An aspartate on a surface loop of the Eco47II restriction endonuclease marked the site studied here, placing a negative charge close to a hydrophobic patch of phenylalanine and leucine side chains. Variants of a two-helix minibinder of 65 residues were ranked against this site, each made by a single substitution in the running best. All structures and binding outcomes were computational predictions, and none was measured.

Target sequence: MNDNKYLTFITDEHLLYCISNLHSAYLKARSNVTKKNFYSNKVDTIKLTFDAKFNDIDEENLIQAEILRQIDKSFNNSIGTFHEQILGGIDGFEIGNLSGFDVKAADDTLFADIKNKHNTMNSSSAESLFQKLARYADNYKQAKCYWVQILAKGSFNERWTGEINGKEYSHSRVFKISGDQFYALLTGQEDALYQLYKVLPLAIENYLSSLNQQVASTKNSALDEIKSETIVSERSILDQITVENYGYYFGFDKL

Starting binder: SKERRMEWLLEVIEFQARVLARMIRKYAESPAKGASDEERRGMLRLIRARAGSIAKLIRAYRALL

Folding the sequences together gives this model.
């Protein structure tokens, strides 16, 4: 009956499309880590020195870890988009770009703003979100409006009430909901988020295999370029980065 | 608690019933919108899967009574 290999609530094609978007974002983030961009990020070489000595890590591995950290910074926003795209592919729902929400029901009975982690909003942003959700609930009398916290400190689905920015807020159709319960609500499958978690390693592995990828250049150009400079300059890798980042500081001209 | 889980099940069942009704309406309208036979068979598979999910939720609710 169901031909899908991974999940029953979205098609394999849609899941792989969402994975492909995340992979493209990763490749873009990785390609942006050049020697030039690495130097311009003004890494904290004092902290790197402590990291190296406290963890007994050689400089080469330390720089590889910093490169991954920089890739991660560029990549983090794409994880939230992944959840929006997955949920927007559930039949009966859609990405709400035109409405200003992340996900909506096609019949306007549900509107959701999705945050990947809890506590990502200050009081002003939380107040603005509540007011937006309340306005939509007032305009669509049959709608429930949700602040979704994908990675919450608990499992909940409840009205969003209480004090925000010194003011008391309440609306009968404005809710806060954890990711597990939101996935369950939209799919009708209690453990839908768990199912996604369990299938992702296999789906990603199969996606990557299907690309028919040739061995990409294994030269990480940023690290290799920095090492090449250290041969000429006769500096350590850390000193080379330090000169490029902070050579204009008093005394750092001696490096 | 048992009571909170029963409330959650009823909320999800009610919501999913409205989603299913919307999916059936979309299927009924699909010939006029030019849907292919393959597209229409796909819609039926999704409708059946959704109805199955609702049936599981109802059985879970009954098990708590």
């Amino acid at each position: 009956m169901n031909d899908n290999k991974y999940l029953t609530f979205i098609t394999d094609e849609h899941l792989l499309y969402c994975i492909s978007n995340l992979h493209s974002a990763y490749l873009k983030a990785r390609s942006n880590v050049t020697k030039k961009n690495f130097y311009s990020n003004k890494v904290d070489t004092i902290k790197l020195t402590f990291d190296a000595k406290f963890n007994d890590i050689d400089e080469e591995n330390l720089i590889q870890a910093e490169i991954l950290r920089q890739i991660d910074k560029s990549f983090n926003n794409s994880i939230g988009t992944f959840h929006e795209q997955i949920l927007g592919g559930i039949d009966g729902f859609e990405i709400g770009n035109l409405s200003g929400f992340d996900v909506k029901a096609a019949d306007d009975t549900l509107f959701a703003d999705i945050k990947n982690k809890h506590n990502t909003m200050n009081s002003s942003s939380a107040e603005s979100l509540f007011q937006k959700l309340a306005r939509y609930a007032d305009n669509y009398k049959q709608a429930k409006c949700y602040w979704v916290q994908i990675l919450a400190k608990g499992s909940f689905n409840e009205r969003w009430t209480g004090e925000i920015n010194g003011k008391e807020y309440s609306h009968s159709r404005v809710f806060k909901i954890s990711g597990d319960q939101f996935y369950a609500l939209l799919t009708g499958q209690e453990d839908a988020l768990y199912q996604l978690y369990k299938v992702l390693p296999l789906a990603i592995e199969n996606y990557l295999s299907s690309l028919n990828q040739q061995v990409a250049s294994t030269k990480n150009s940023a690290l290799d370029e920095i090492k090449s400079e250290t041969i000429v300059s006769e500096r350590s890798i850390l000193d080379q980065i330090t000169v490029e980042n902070y050579g204009y500081y008093f005394g750092f001209d001696k490096l | 608690s048992k009571e909170r889980r029963m409330e959650w099940l009823l909320e999800v069942i009610e919501f999913q019933a409205r989603v299913l009704a919307r999916m059936i309406r979309k299927y009924a309208e699909s010939p006029a919108k030019g849907a292919s036979d393959e597209e229409r068979r796909g819609m039926l598979r999704l409708i059946r899967a959704r109805a199955g999910s609702i049936a599981k939720l109802i059985r879970a609710y009954r098990a708590l009574l």

In the starting model, binder helix 1 lay across target Phe93, Leu110 and Leu185 and formed salt bridges around them. Helix 2 reached the target loops bearing Asp91 and Gly188.

## Trial 1: M23Y

Binder Met23, in helix 1, rested against target Asp91. Under M23Y, the predicted affinity moved downward, and the starting design remained the running best. The tyrosine could not be placed reliably, so no contacts explained the loss, although a rigid ring may have fitted this loop less easily than a flexible methionine.

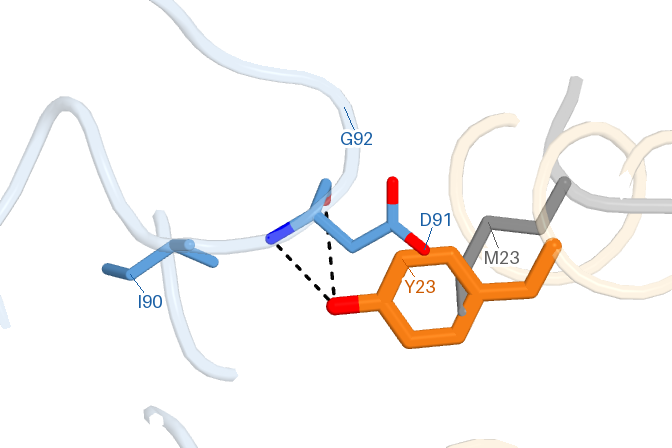
M23Y beside target Ile90, Asp91 and Gly92, with the old side chain in gray, the new one in orange and target residues in blue. Dashes in these pictures mark polar contacts in a single prediction; only those that persist from model to model count as bonds in the text.

## Trial 2: L46R

Binder Leu46 met the same target Asp91 from helix 2. When L46R was introduced, modelled binding improved, and the variant became the running best. The arginine formed a salt bridge with Asp91 and lay against target Thr11. Binder Lys26 gave up its own bridge to Asp91, and binder Arg50 lost a hydrogen bond to the backbone of target Leu186. Replacing a hydrocarbon beside the carboxylate with a positive group probably outweighed these losses.

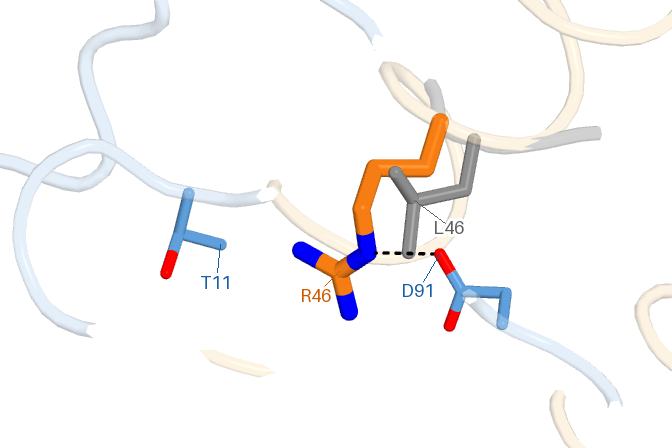
L46R with target Thr11 and Asp91.

## Trial 3: R50E

Binder Arg50, a turn further along helix 2, was hydrogen-bonded to the backbone of target Asp91. With R50E, the binder was predicted to hold the target far less firmly, and arginine was retained. No dependable arrangement emerged for the variant. A glutamate side chain cannot donate a hydrogen bond to a backbone carbonyl, and its charge may also have been repelled by Asp91.

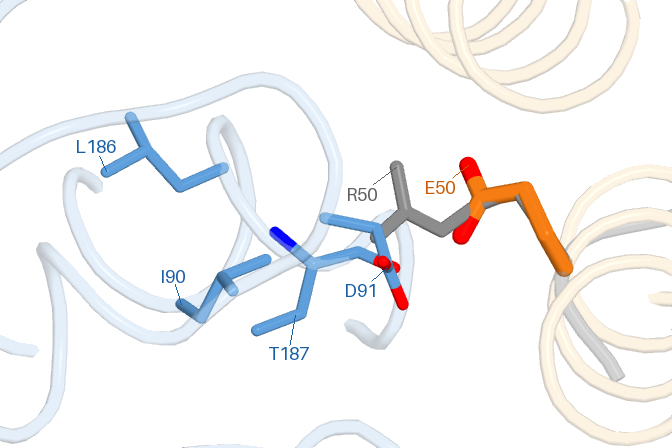
R50E laid onto the earlier design's pose, with target Ile90, Asp91, Leu186 and Thr187.

## Trial 4: L9H

Binder Leu9, in helix 1, only grazed target Glu190. Under L9H, the computed affinity fell, and the substitution was set aside. The histidine's placement was uncertain, and so marginal an original contact did not account for the result. Leucine may have served mainly to support the binder's own helical fold.

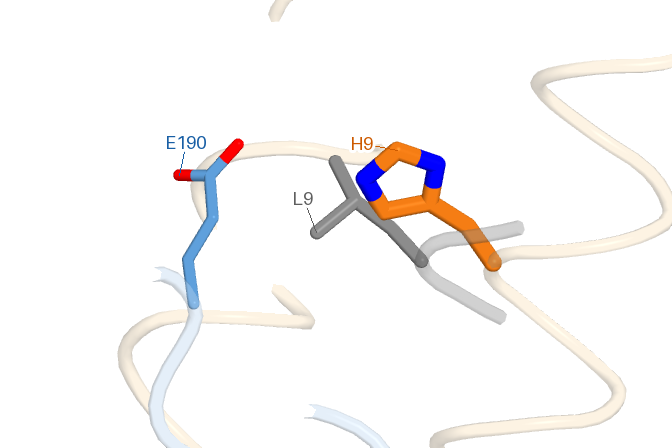
L9H near target Glu190.

## Trial 5: M23N

Binder Met23 still leaned on target Asp91. When M23N was introduced, predicted binding weakened, so methionine stayed. The asparagine kept contact with Asp91 and added a hydrogen bond to its backbone, while the backbone of target Leu186 gained a bond from binder Arg50 and lost one from binder Gln16. An added polar contact was therefore no guarantee of improvement. Taken with the tyrosine variant, this suggested that position 23 suited a flexible, nonpolar side chain.

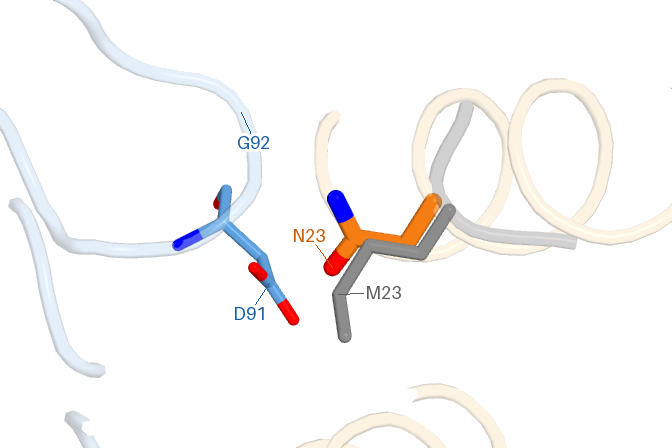
M23N with target Asp91 and Gly92.

## Trial 6: Q16F

Binder Gln16, midway along helix 1, was hydrogen-bonded to the backbone of target Leu185 and Leu186 and touched target Gly188. With Q16F, the binder was expected to hold the target much less firmly, and the running best stood. The variant had no trustworthy bound geometry. Phenylalanine probably left the backbone groups at the end of this target helix without a partner, and may have crowded them as well.

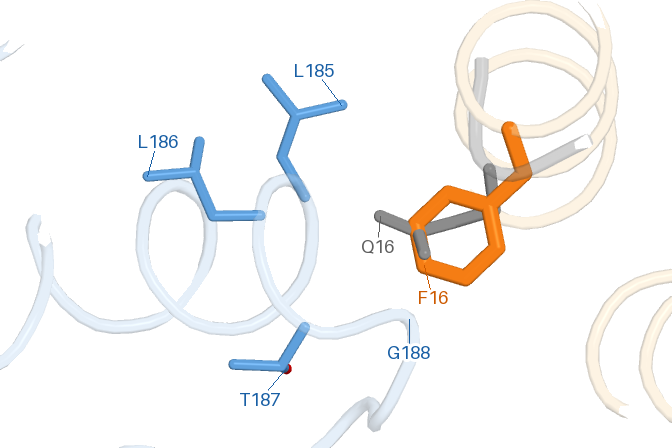
Q16F with target Leu185, Leu186, Thr187 and Gly188.

## Trial 7: Q16N

Q16N preserved the amide through which binder Gln16 engaged target Leu185 and Leu186, but shortened the side chain by a methylene. Under this substitution, the predicted affinity rose sharply, and the variant became the running best, with L46R retained.

The asparagine bonded to the backbone of target Leu185 and Gly188. Elsewhere, binder Glu11 gained a hydrogen bond to target Asn157, while binder Arg50 and Ser53 settled against target Thr187 and Gly188, respectively. The shorter amide plausibly satisfied the target backbone while letting both binder helices sit closer.

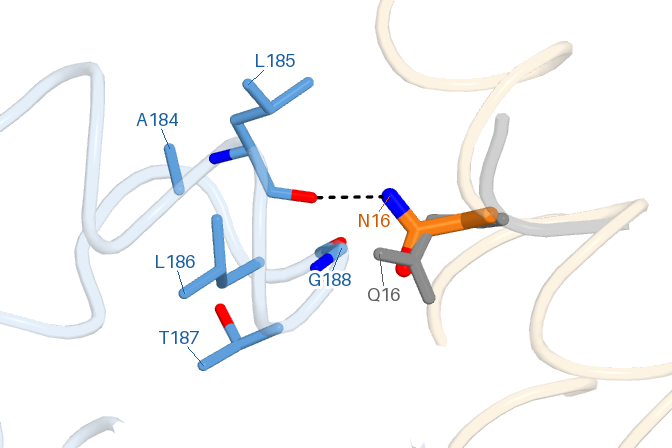
Q16N with target Ala184, Leu185, Leu186, Thr187 and Gly188.

## Trial 8: R5F

Binder Arg5, near the start of helix 1, formed a salt bridge with target Glu190. When R5F was introduced, computed binding weakened greatly, and the variant was discarded. The phenylalanine's contacts could not be assigned with confidence. Loss of the charge pair was the likely cause, since a nonpolar ring offers little to a carboxylate.

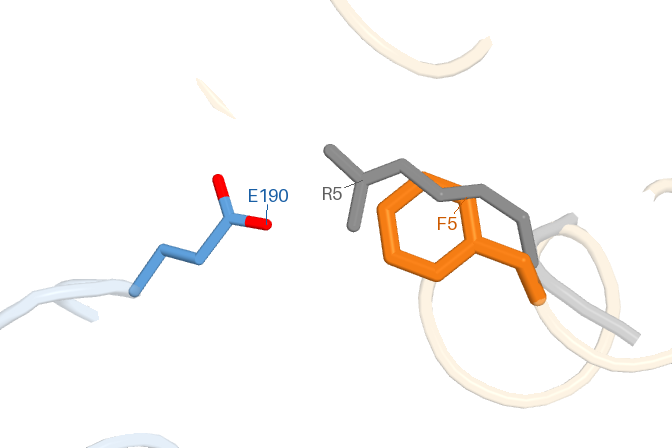
R5F with target Glu190.

## Trial 9: R45H

Binder Arg45, in helix 2, brushed Asp3 and Asn4 near the target's amino terminus. With R45H, the modelled binder held the target about as firmly, and the running best was unchanged. The histidine rested on target Asn4, as did binder Arg46, which ceased to pack against target Asp91. This edge of the interface appeared to accommodate either side chain.

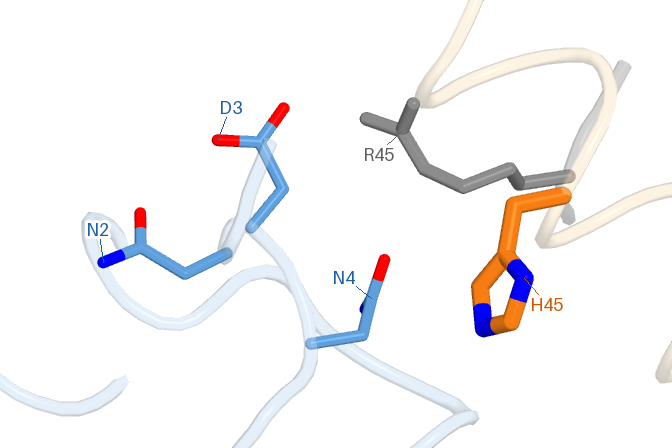
R45H with target Asn2, Asp3 and Asn4.

## Trial 10: R50G

Binder Arg50 now made hydrogen bonds to the backbone of target Asp91 and Thr187 and lay along the latter residue. Under R50G, the predicted affinity dropped steeply, and arginine was again kept. The variant could not be positioned with any certainty. Because glycine carries no charge, repulsion alone could not explain both results at this position, and loss of arginine's reach to the target backbone was the likelier common cause. Glycine may also have destabilized helix 2.

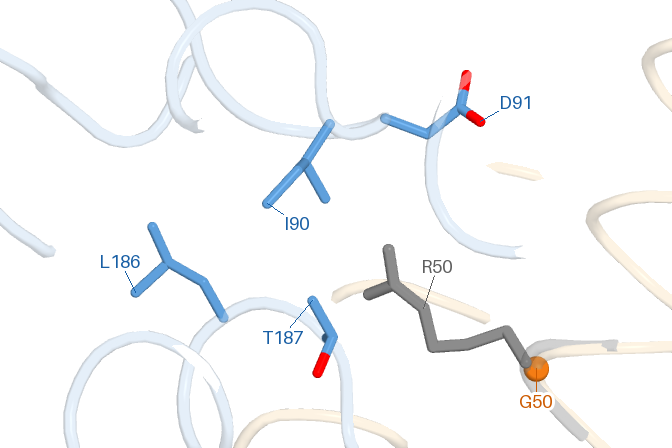
R50G laid onto the earlier design's pose, with target Ile90, Asp91, Leu186 and Thr187.

## Trial 11: R46K

Binder Arg46 both pressed against target Asp91 and paired with its charge. When R46K was introduced, binding was predicted to weaken greatly, and the substitution was not carried forward. Lysine kept the salt bridge but not the packing, and binder Arg50 no longer packed against target Thr187. Positive charge alone thus seemed insufficient. Arginine's longer reach and broad, planar guanidinium group may have allowed a geometry that lysine could not reproduce.

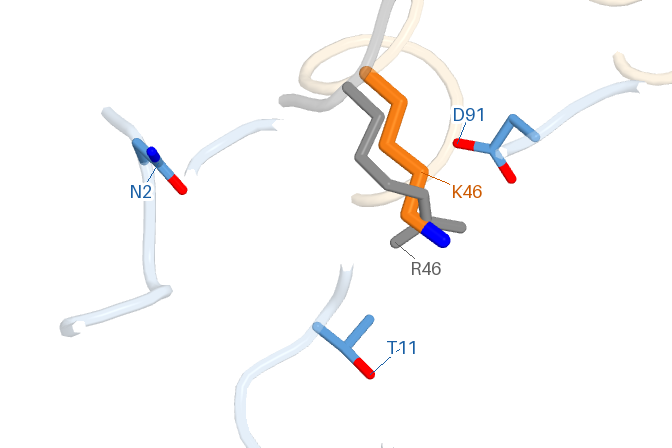
R46K with target Asn2, Thr11 and Asp91.

## Trial 12: E38D

Binder Glu38, in helix 2, made only glancing contact with target Met1. With E38D, the binder was computed to hold the target about as firmly as before, and glutamate remained in place. The shorter aspartate had no persistent partner on the target, which suggested that this peripheral contact contributed little.

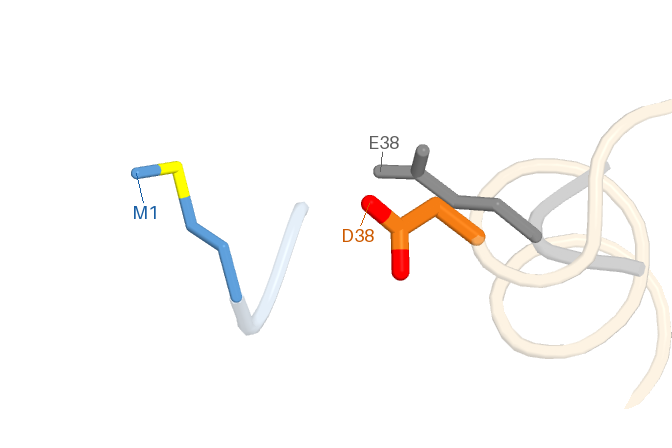
E38D near target Met1.

## Trial 13: F15L

Binder Phe15, in helix 1, sat on the hydrophobic patch of target Phe93, Leu110 and Leu185. Under F15L, the modelled affinity moved upward, and the substitution joined Q16N and L46R in the running best.

Leucine kept contact with Phe93 and Leu185 but not Leu110. Binder Glu11 now touched target Leu185, and binder Arg18 gained a salt bridge with target Asp107 and a hydrogen bond to target Thr109, although binder Arg46 lost its packing against target Asp91. The smaller hydrophobic side chain probably covered enough of the patch while letting its polar neighbours reach the target.

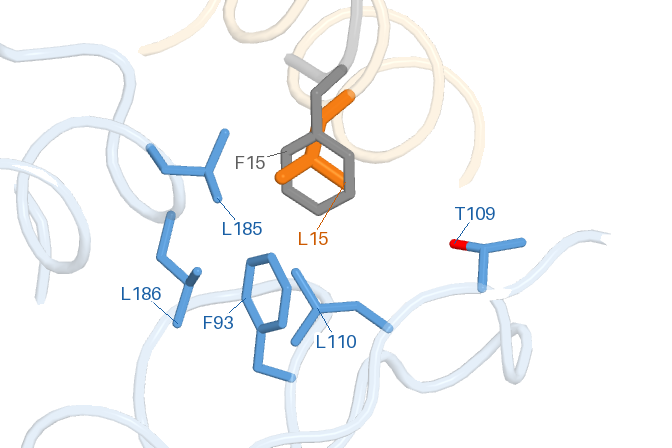
F15L with target Phe93, Thr109, Leu110, Leu185 and Leu186.

## Trial 14: L57S

Binder Leu57, late in helix 2, lay over target Gly188. When L57S was introduced, predicted binding weakened, and leucine was retained. The serine scarcely reached Gly188. Glycine leaves the backbone open to close approach, and a small polar side chain presumably covered that surface less well than leucine.

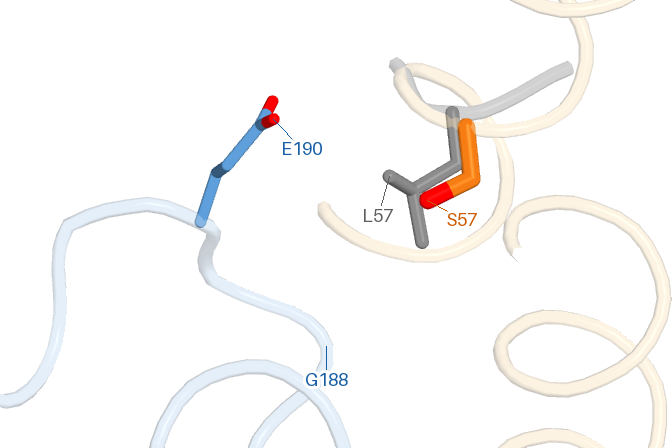
L57S with target Gly188 and Glu190.

## Trial 15: W8F

Binder Trp8, in helix 1, was hydrogen-bonded to target Gln181 and rested on target Ala184 and Glu190. With W8F, the binder was predicted to hold the target about as firmly, and the running best kept its tryptophan. Phenylalanine preserved only the contact with Glu190. The indole's hydrogen bond and extra surface apparently brought little net benefit, though no nonaromatic residue was tried here.

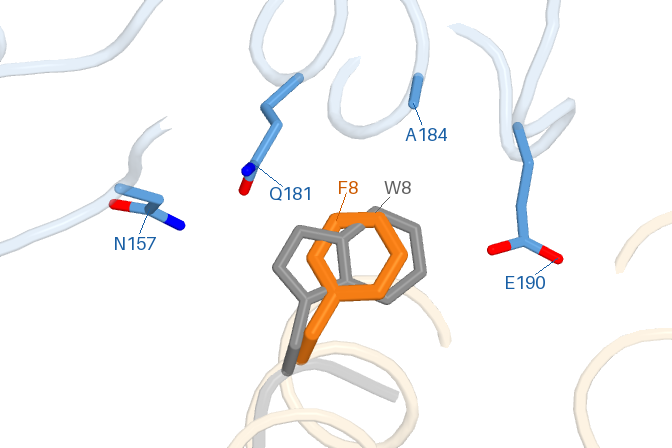
W8F with target Asn157, Gln181, Ala184 and Glu190.

## Trial 16: S53D

Binder Ser53, in helix 2, sat against target Gly188. Under S53D, the computed affinity hardly moved, and serine was kept. The aspartate instead touched target Gln189 and formed a hydrogen bond with it. The new interaction may simply have offset the lost contact and the cost of partly desolvating a carboxylate.

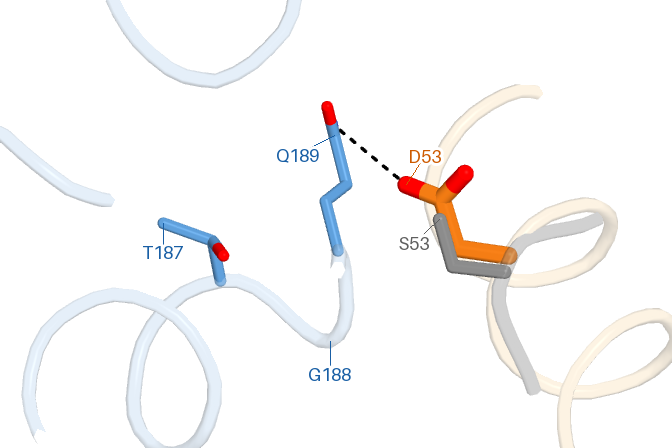
S53D with target Thr187, Gly188 and Gln189.

## The resulting design and the preferences of the site

The best design overall carried F15L/Q16N/L46R and was predicted to bind far better than the starting binder, with a confidently modelled interface.

Final binder: SKERRMEWLLEVIELNARVLARMIRKYAESPAKGASDEERRGMLRRIRARAGSIAKLIRAYRALL

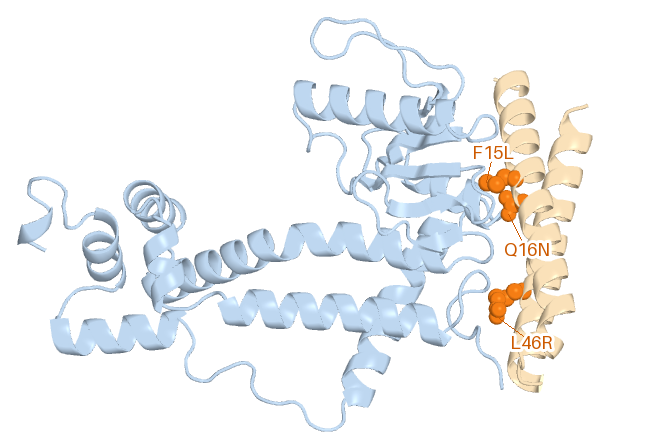
The whole final complex, with the target in pale blue, the binder in pale orange and the side chains that differ from the start as orange spheres.

At the target's Asp91 loop, the predictions favored arginine at binder position 46, where it finally bridged target Asp3 as well as Asp91, and at position 50, where it bonded to the backbone. Methionine was preferred beside them at position 23. Along the target stretch from Leu185 to Glu190, they favored a short amide at binder position 16 to engage the backbone, leucine at 57 to cover Gly188, and arginine at 5 to pair with Glu190. On the hydrophobic patch around target Phe93, leucine at binder position 15 was preferred to phenylalanine, with binder Glu11 and Arg18 making polar contacts nearby.

Binder positions 8, 38, 45 and 53 each tolerated the one alternative tried. The predictions argued against replacing the arginines at 5, 46 and 50, even with lysine in the case of 46, and against an aromatic ring at 16 or 23. They also disfavored the polar replacements tried for binder Leu9, Met23 and Leu57. Overall, they favored a binder that met the target's acidic loops with arginine and kept its central side chains at 15 and 16 compact.